Editing a nanobody against a Cellulomonas YdhG-like protein

The target is a YdhG-like domain-containing protein from Cellulomonas, possibly just one domain of it. The site is mostly helical, with a few loop and strand residues, and mixes nonpolar and charged side chains.

Target sequence: MARGDAPASTVEEYLDALPAADAAALRRVRDEILALVPGGDQRISYQVPCVTYRDRPLVSLSRARDHLSLHLQSPPLARALAGTVTDVRWSGATAHFTADAPPSRATLEQVVRGRIAEVDARLDARSAGRG

The binder is a 123-residue nanobody that starts as: QWQLVESGGGLVQAGGSLRLSCTASGFTASGLYLGWYRQTAGNEREWVAFIFFTIFRLYADSVKGRFTISRDNAKNTVYLQMNSLKPEDTAVYYCAATPFTSLRFRVEFMKYWGQGTPVTVSS

Predicted complex (target, then binder):
Amino acid sequence: MARGDAPASTVEEYLDALPAADAAALRRVRDEILALVPGGDQRISYQVPCVTYRDRPLVSLSRARDHLSLHLQSPPLARALAGTVTDVRWSGATAHFTADAPPSRATLEQVVRGRIAEVDARLDARSAGRG
Amino acid sequence: QWQLVESGGGLVQAGGSLRLSCTASGFTASGLYLGWYRQTAGNEREWVAFIFFTIFRLYADSVKGRFTISRDNAKNTVYLQMNSLKPEDTAVYYCAATPFTSLRFRVEFMKYWGQGTPVTVSS
């Protein structure tokens, strides 16, 4: 975080505070993810950018000193992908990358589709139980 | 042209097991998101299990630990292994599928349905 006084309140404030290459990389990844998410939006959650779907957290992005991170928020999905997805480094439910080696489009599609399926399954089960 | 064909239903005593199969014809099962739904008498169809990619599986809470979904892409077939069956599992079980281009997996967005295979679990 390169902010002087307070945590960022918007995704663009967060990104604007980063080194230029890191900001550009995270912006590109965020834009690709939003393009894949029907009715997707974004907000700051737990002080980092968070992409939302149906008003639920879908994935988050952050910057550390020497890498960038895509947080899946789903250990089962990360385990399933780690066996075949090798363009990022996996740590728990997090995919690490660098500004010059971002996740491929194919990787982002798999992450997004799996997370959408989890969100839909959870929300649809609640609706069926009430209907 | 294309169809999903379920098999393996029948009558079984509580505590028993059944294995349902769903074979896709007219297109490859590897190009589809696949799942199982069921309908008990007087109720709407409810989701049971869904399989993505090779090993990512989701289950309804009512069946976790008892049911296992799997797939064999060479045979265009998805399976539902049902163990420790209860009378509450009595339903018509449906195989359902939607293409990888679909981003929604709710009942109303499933594009392809089988005819259903009845399962009766007696006490």
């Amino acid at each position: 975080m390169a902010r002087g006084d307070a945590p960022a309140s918007t995704v663009e404030e967060y990104l604007d505070a980063l080194p230029a290459a890191d900001a550009a990389a995270l912006r590109r990844v965020r834009d690709e993810i939003l393009a894949l998410v029907p009715g997707g939006d974004q907000r700051i959650s737990y002080q980092v950018p968070c992409v939302t779907y149906r008003d639920r957290p879908l994935v988050s992005l952050s910057r550390a000193r020497d890498h960038l991170s895509l947080h899946l928020q789903s250990p089962p999905l990360a385990r399933a992908l780690a066996g075949t997805v090798t363009d990022v480094r996996w740590s728990g439910a997090t995919a690490h990358f660098t500004a010059d080696a971002p996740p491929s489009r194919a990787t982002l599609e798999q992450v997004v589709r799996g997370r959408i399926a989890e969100v839909d399954a959870r929300l649809d089960a609640r609706s069926a139980g009430r209907g | 042209q294309w169809q999903l064909v379920e098999s393996g239903g029948g009558l079984v005593q509580a505590g028993g097991s059944l294995r349902l199969s769903c074979t896709a014809s007219g297109f490859t099962a590897s190009g589809l998101y696949l799942g199982w739904y069921r309908q008990t008498a007087g109720n709407e169809r409810e989701w049971v299990a869904f399989i993505f990619f090779t090993i990512f599986r989701l289950y309804a809470d009512s069946v976790k630990g008892r049911f296992t979904i799997s797939r064999d892409n060479a045979k265009n077939t998805v399976y539902l292994q049902m163990n420790s069956l209860k009378p509450e599992d009595t339903a018509v079980y449906y195989c359902a599928a939607t293409p990888f281009t679909s981003l929604r997996f709710r009942v109303e967005f499933m594009k392809y349905w089988g005819q259903g295979t009845p399962v009766t679990v007696s006490s």

All outcomes here are predictions drawn from computed structures of the complex, and nothing is measured. Numbering runs sequentially along each chain, without an antibody scheme. Each mutant is built on the current lead, initially the starting design, which has no reliable placement on the target.

Q: What do L58H/R106N do, in the binding loops CDR2 and CDR3?

A: Predicted binding is weaker. A leucine becomes more polar and an arginine gives way to a shorter, neutral amide. Neither design docks convincingly, so contacts cannot explain the result.

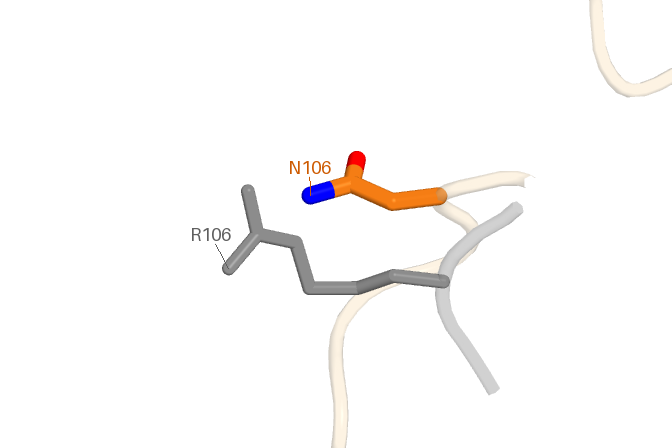
R106N, with the old binder overlaid on the new pose, the old side chain gray and the new orange; target residues, blue in close-ups, are too distant to appear. Only one of the repeated predictions is pictured each time, with dashes for its possible hydrogen bonds; some don't hold up in repeat predictions, and the text doesn't count them.

Q: How about I55D/T98E/F105V?

A: This mutant is predicted to bind worse. It adds an acid to each of CDR2 and CDR3 and removes a CDR3 ring, but its placement is too uncertain to say which matters.

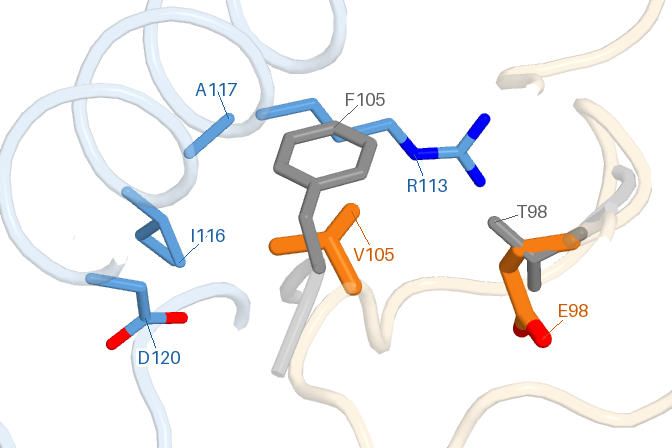
F105V and T98E with target R113, I116, A117 and D120, the old binder overlaid on the new pose.

Q: What happens with three adjacent CDR3 edits, L103F/R104S/F105V?

A: Predicted binding is about the same. Moving the ring from 105 to 103 and removing a positive charge leaves the docking unresolved, and the starting design stays.

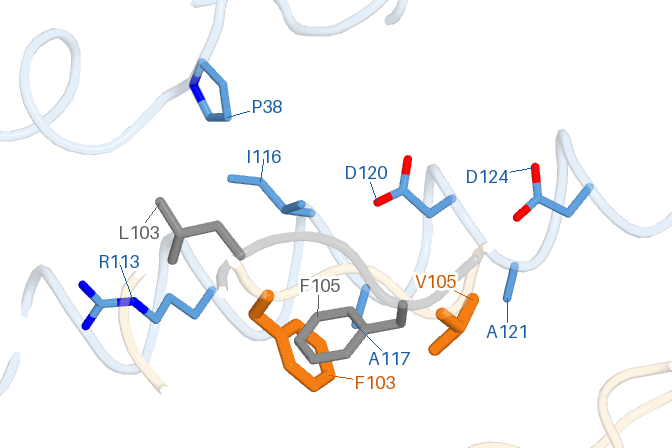
L103F and F105V with target P38, R113, I116, A117 and D120.

Q: What about editing two phenylalanines with F53Q/F105Y?

A: The pair is predicted to be harmful. CDR2 trades a ring for an amide and the CDR3 ring gains a hydroxyl. Both become more polar, but there are no dependable contacts to interpret.

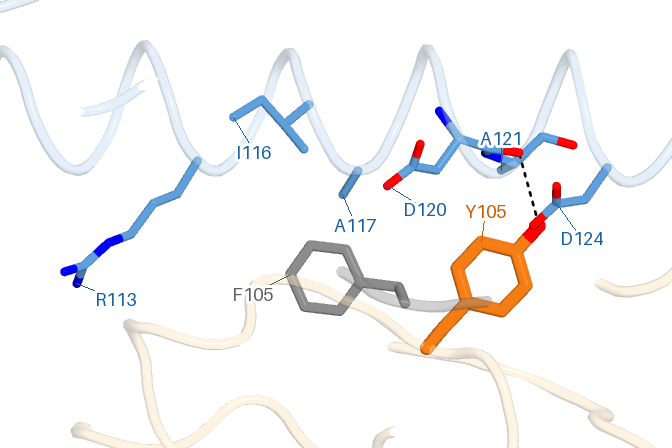
F105Y with target R113, I116, A117 and D120.

Q: How does F56W/F105V fare?

A: Predicted binding weakens. A larger aromatic in CDR2 and a smaller side chain in CDR3 still give no settled placement, so the cause is unclear.

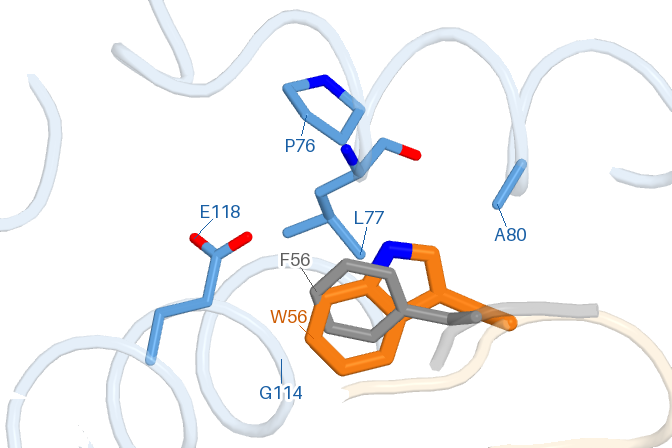
F56W with target P76, L77, A80, G114 and E118.

Q: What comes of F52L/L103Y/R104S?

A: The modelled interface improves greatly, and this becomes the current lead. The nanobody now has a defined position. In CDR3, Y103 rests against target L36, P38 and R113, while S104 hydrogen-bonds to target D120. In CDR2, L52 only grazes target R113, G114 and A117.

Tyrosine plausibly suits this spot because it offers a ring to the nonpolar residues and a hydroxyl to polar surroundings. R104S and a ring at 103 appeared earlier, alongside F105V, without benefit, so no single edit can take the credit.

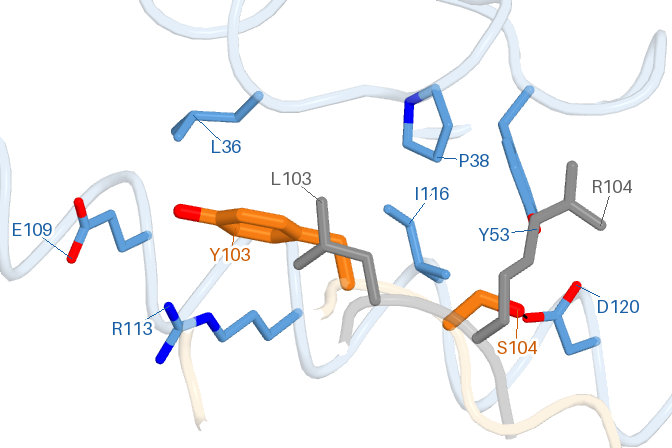
L103Y and R104S with target L36, P38, Y53, R113 and D120.

Q: What do F100A/V107K do in CDR3?

A: Predicted binding is stronger, and both edits are kept. Position 100 retains its backbone hydrogen bond to target R113, which evidently needs no ring. V107 had no consistent partner, whereas K107 makes a backbone hydrogen bond to target D124, and its charge may suit that acidic neighborhood.

Elsewhere, binder F50, L52 and Y103 gain packing against target A121, A117 and V112, respectively, while binder S104 loses its hydrogen bond. The benefit may come partly from this resettling.

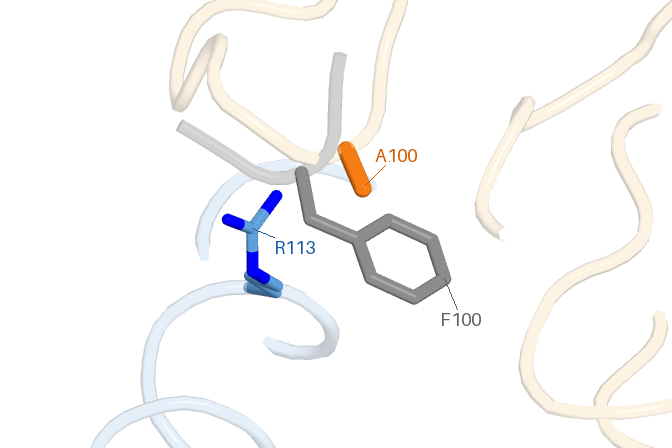
F100A with target R113.

Q: How does the current lead respond to Y33R/L58F?

A: It is predicted to bind far worse, and its placement becomes uncertain. Y33 in CDR1 had leaned on target R113, where another arginine could be repelled. L58 had sat against target A117 and E118, where a rigid ring may fit poorly. Either edit could be responsible.

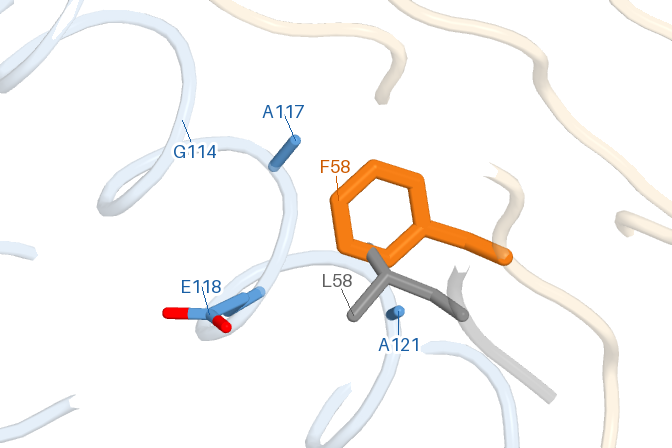
L58F with target G114, A117, E118 and A121.

Q: What is the effect of F53W/A100K/S104P?

A: The modelled interface deteriorates sharply. W53 keeps the phenylalanine's contacts with target L77, L81 and Q110 but loses G114. K100 preserves the backbone bond to target R113, and P104 only brushes the target, as serine did.

Next door, however, binder Y103 loses its packing against target L36, V112 and I116. Proline restricts the backbone and may pull the tyrosine out of place, though its effect is not isolated.

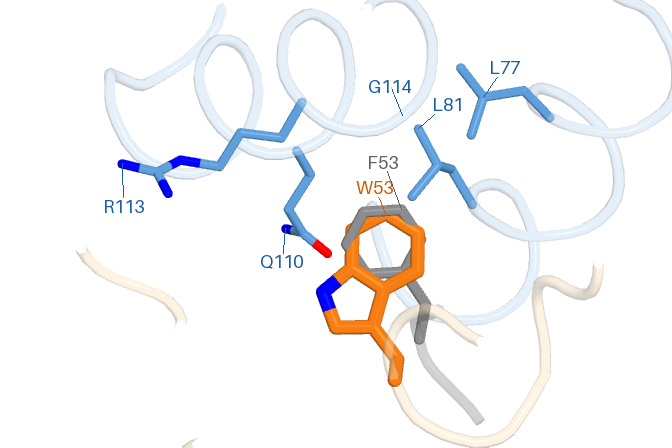
F53W with target L77, L81, Q110, R113 and G114.

Q: What about F50Y/L52V/R106K?

A: Predicted binding is much weaker, although each edit is conservative. Y50 still meets target A121, and K106 keeps the arginine's contacts with target R54 and D120. The shorter V52 only skims target A117, and binder F53 loses target G114. Looser CDR2 packing may contribute, but these modest shifts do not fully explain so large a drop.

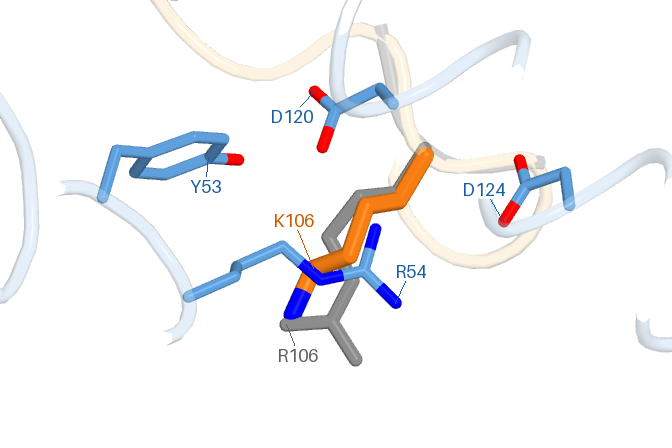
R106K with target Y53, R54, D120 and D124.

Q: Where does L58I/F105E/R106Q take the design?

A: The set is predicted to be very harmful, leaving no trustworthy docking. F105 had covered target I116, A117 and D120, so glutamate would put a negative charge beside both nonpolar surface and an acid. Q106 removes a positive charge near target D120, and I58 changes the branching next to target A117 and E118. Any of these could contribute.

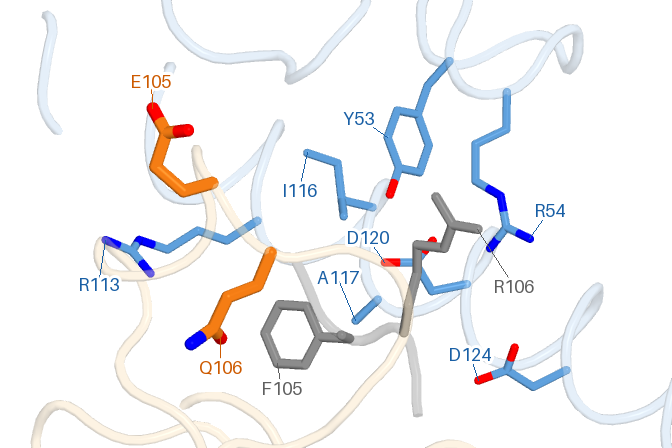
F105E and R106Q overlaid on the earlier design's pose, with target R54, I116, A117 and D120.

Q: What follows from replacing two threonines, T54P/T101S?

A: This mutant is predicted to bind better and becomes the current lead. Position 54 in CDR2 has no lasting target contact before or after, and position 101 in CDR3 gives up a faint one with target R113.

Meanwhile, binder L52 and F105 gain packing against target R113, and binder F53 loses target G114. The effect looks indirect, perhaps through loop shape.

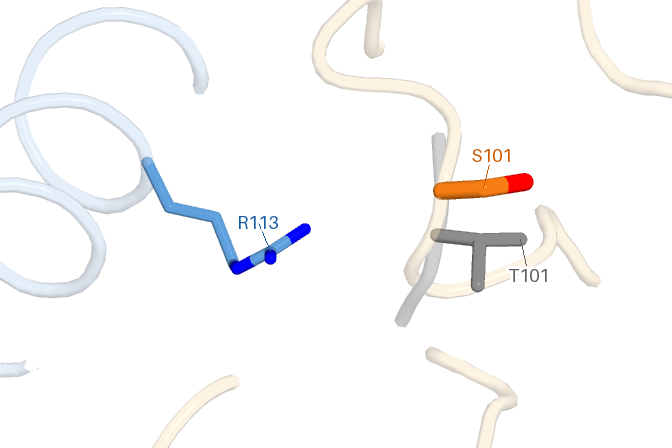
T101S with target R113.

Q: How does F56M/L58K/R106N turn out?

A: Predicted binding is far weaker, and the nanobody can no longer be placed reliably. F56 had spanned target P76, L77, A80, G114 and E118, a broad patch that flexible methionine may cover poorly. K58 puts a charge where leucine met target A117 and E118, and N106 lacks arginine's reach toward target R54 and D120. The three effects cannot be separated.

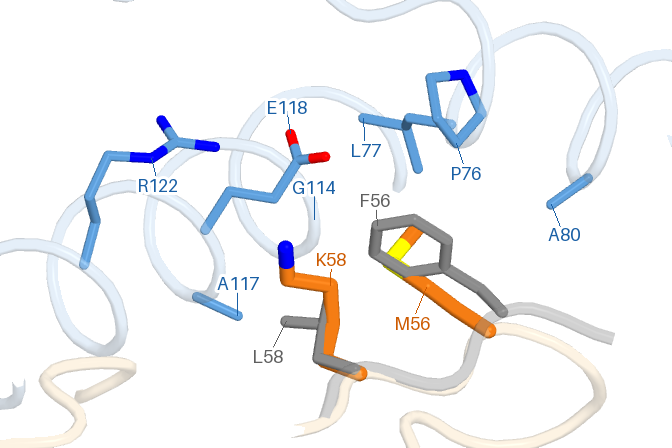
F56M and L58K overlaid on the earlier design's pose, with target P76, L77, A80, A117 and E118.

Q: What do I55G/F105V change?

A: The modelled interface deteriorates badly. I55 had nestled against target A80, which glycine hardly reaches. V105 keeps target A117 and D120 but loses R113.

Binder F53 and F56 also lose target Q110 and P76, respectively, and binder S102 loses a backbone bond to target R113. Binder S104 regains its bond to target D120, apparently too little compensation for the missing packing.

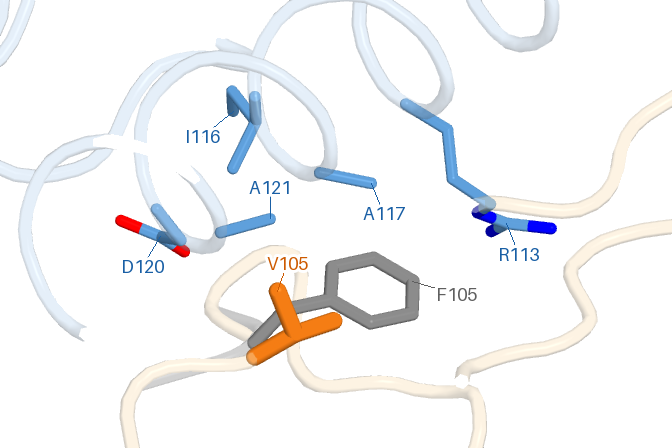
F105V with target R113, I116, A117, D120 and A121.

Q: What happens with L32Y/L58R/F109E, one edit in each CDR?

A: Predicted binding is much stronger, and all three are kept. Where leucine lay against target A117 and E118, R58 contacts target P76 and forms a salt bridge with E118. Positions 32 and 109 have no persistent target contact before or after.

The framework joins in too: binder E46 meets target A125, and binder W47 forms a backbone-to-backbone hydrogen bond with target D124. Binder Y33 and L52 lose interactions with target R113. The salt bridge is an attractive explanation, but the other edits may act indirectly, and the earlier mutant containing K58 shows that a positive charge there guarantees nothing.

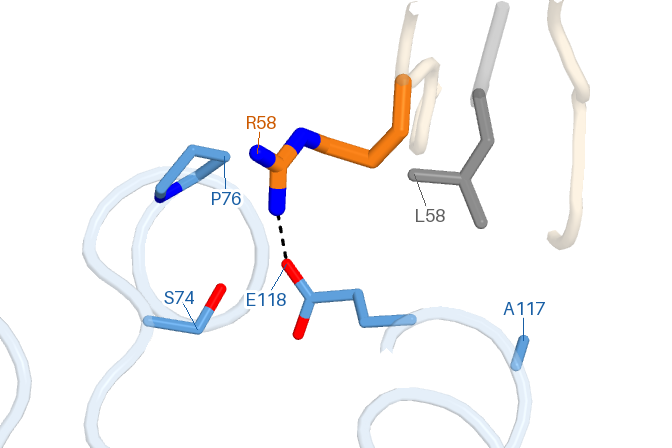
L58R with target S74, P76, A117 and E118.

That mutant is the best design overall, with a confidently modelled interface and far stronger predicted binding than the start. It carries L32Y/F52L/T54P/L58R/F100A/T101S/L103Y/R104S/V107K/F109E.

Final sequence: QWQLVESGGGLVQAGGSLRLSCTASGFTASGYYLGWYRQTAGNEREWVAFILFPIFRRYADSVKGRFTISRDNAKNTVYLQMNSLKPEDTAVYYCAATPASSYSFRKEEMKYWGQGTPVTVSS

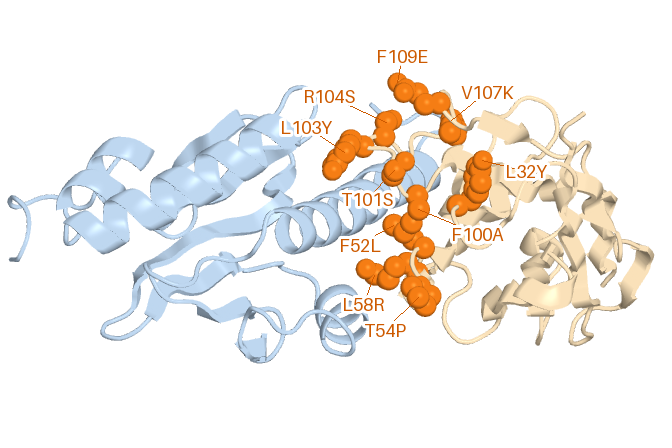
The final complex, with the target pale blue, the binder pale orange and side chains that differ from the start as orange spheres.

For this target, the predictions favor a largely hydrophobic CDR2. Binder F53, I55 and F56 cover the patch around target L77, A80, L81 and G114, while binder F50 and framework W47 meet target A121. Arginine at 58 supplies a long, positive partner for target E118.

In CDR3, they favor tyrosine at 103 against target L36, P38 and R113, and phenylalanine at 105 over target R113, I116 and A117. Backbone hydrogen bonds tie binder 101 to target R113, 105 and 106 to D120, and 107 to D124. Like charges remain close, binder R106 by target R54 and binder E108 by target D124, yet every mutant replacing R106 is predicted to bind worse.

The predictions argue against shrinking the packed side chains at 55 and 105, placing an acid at 105 or proline at 104, and replacing the phenylalanines at 53 and 56. All of these edits came in combination, so each preference is an inference.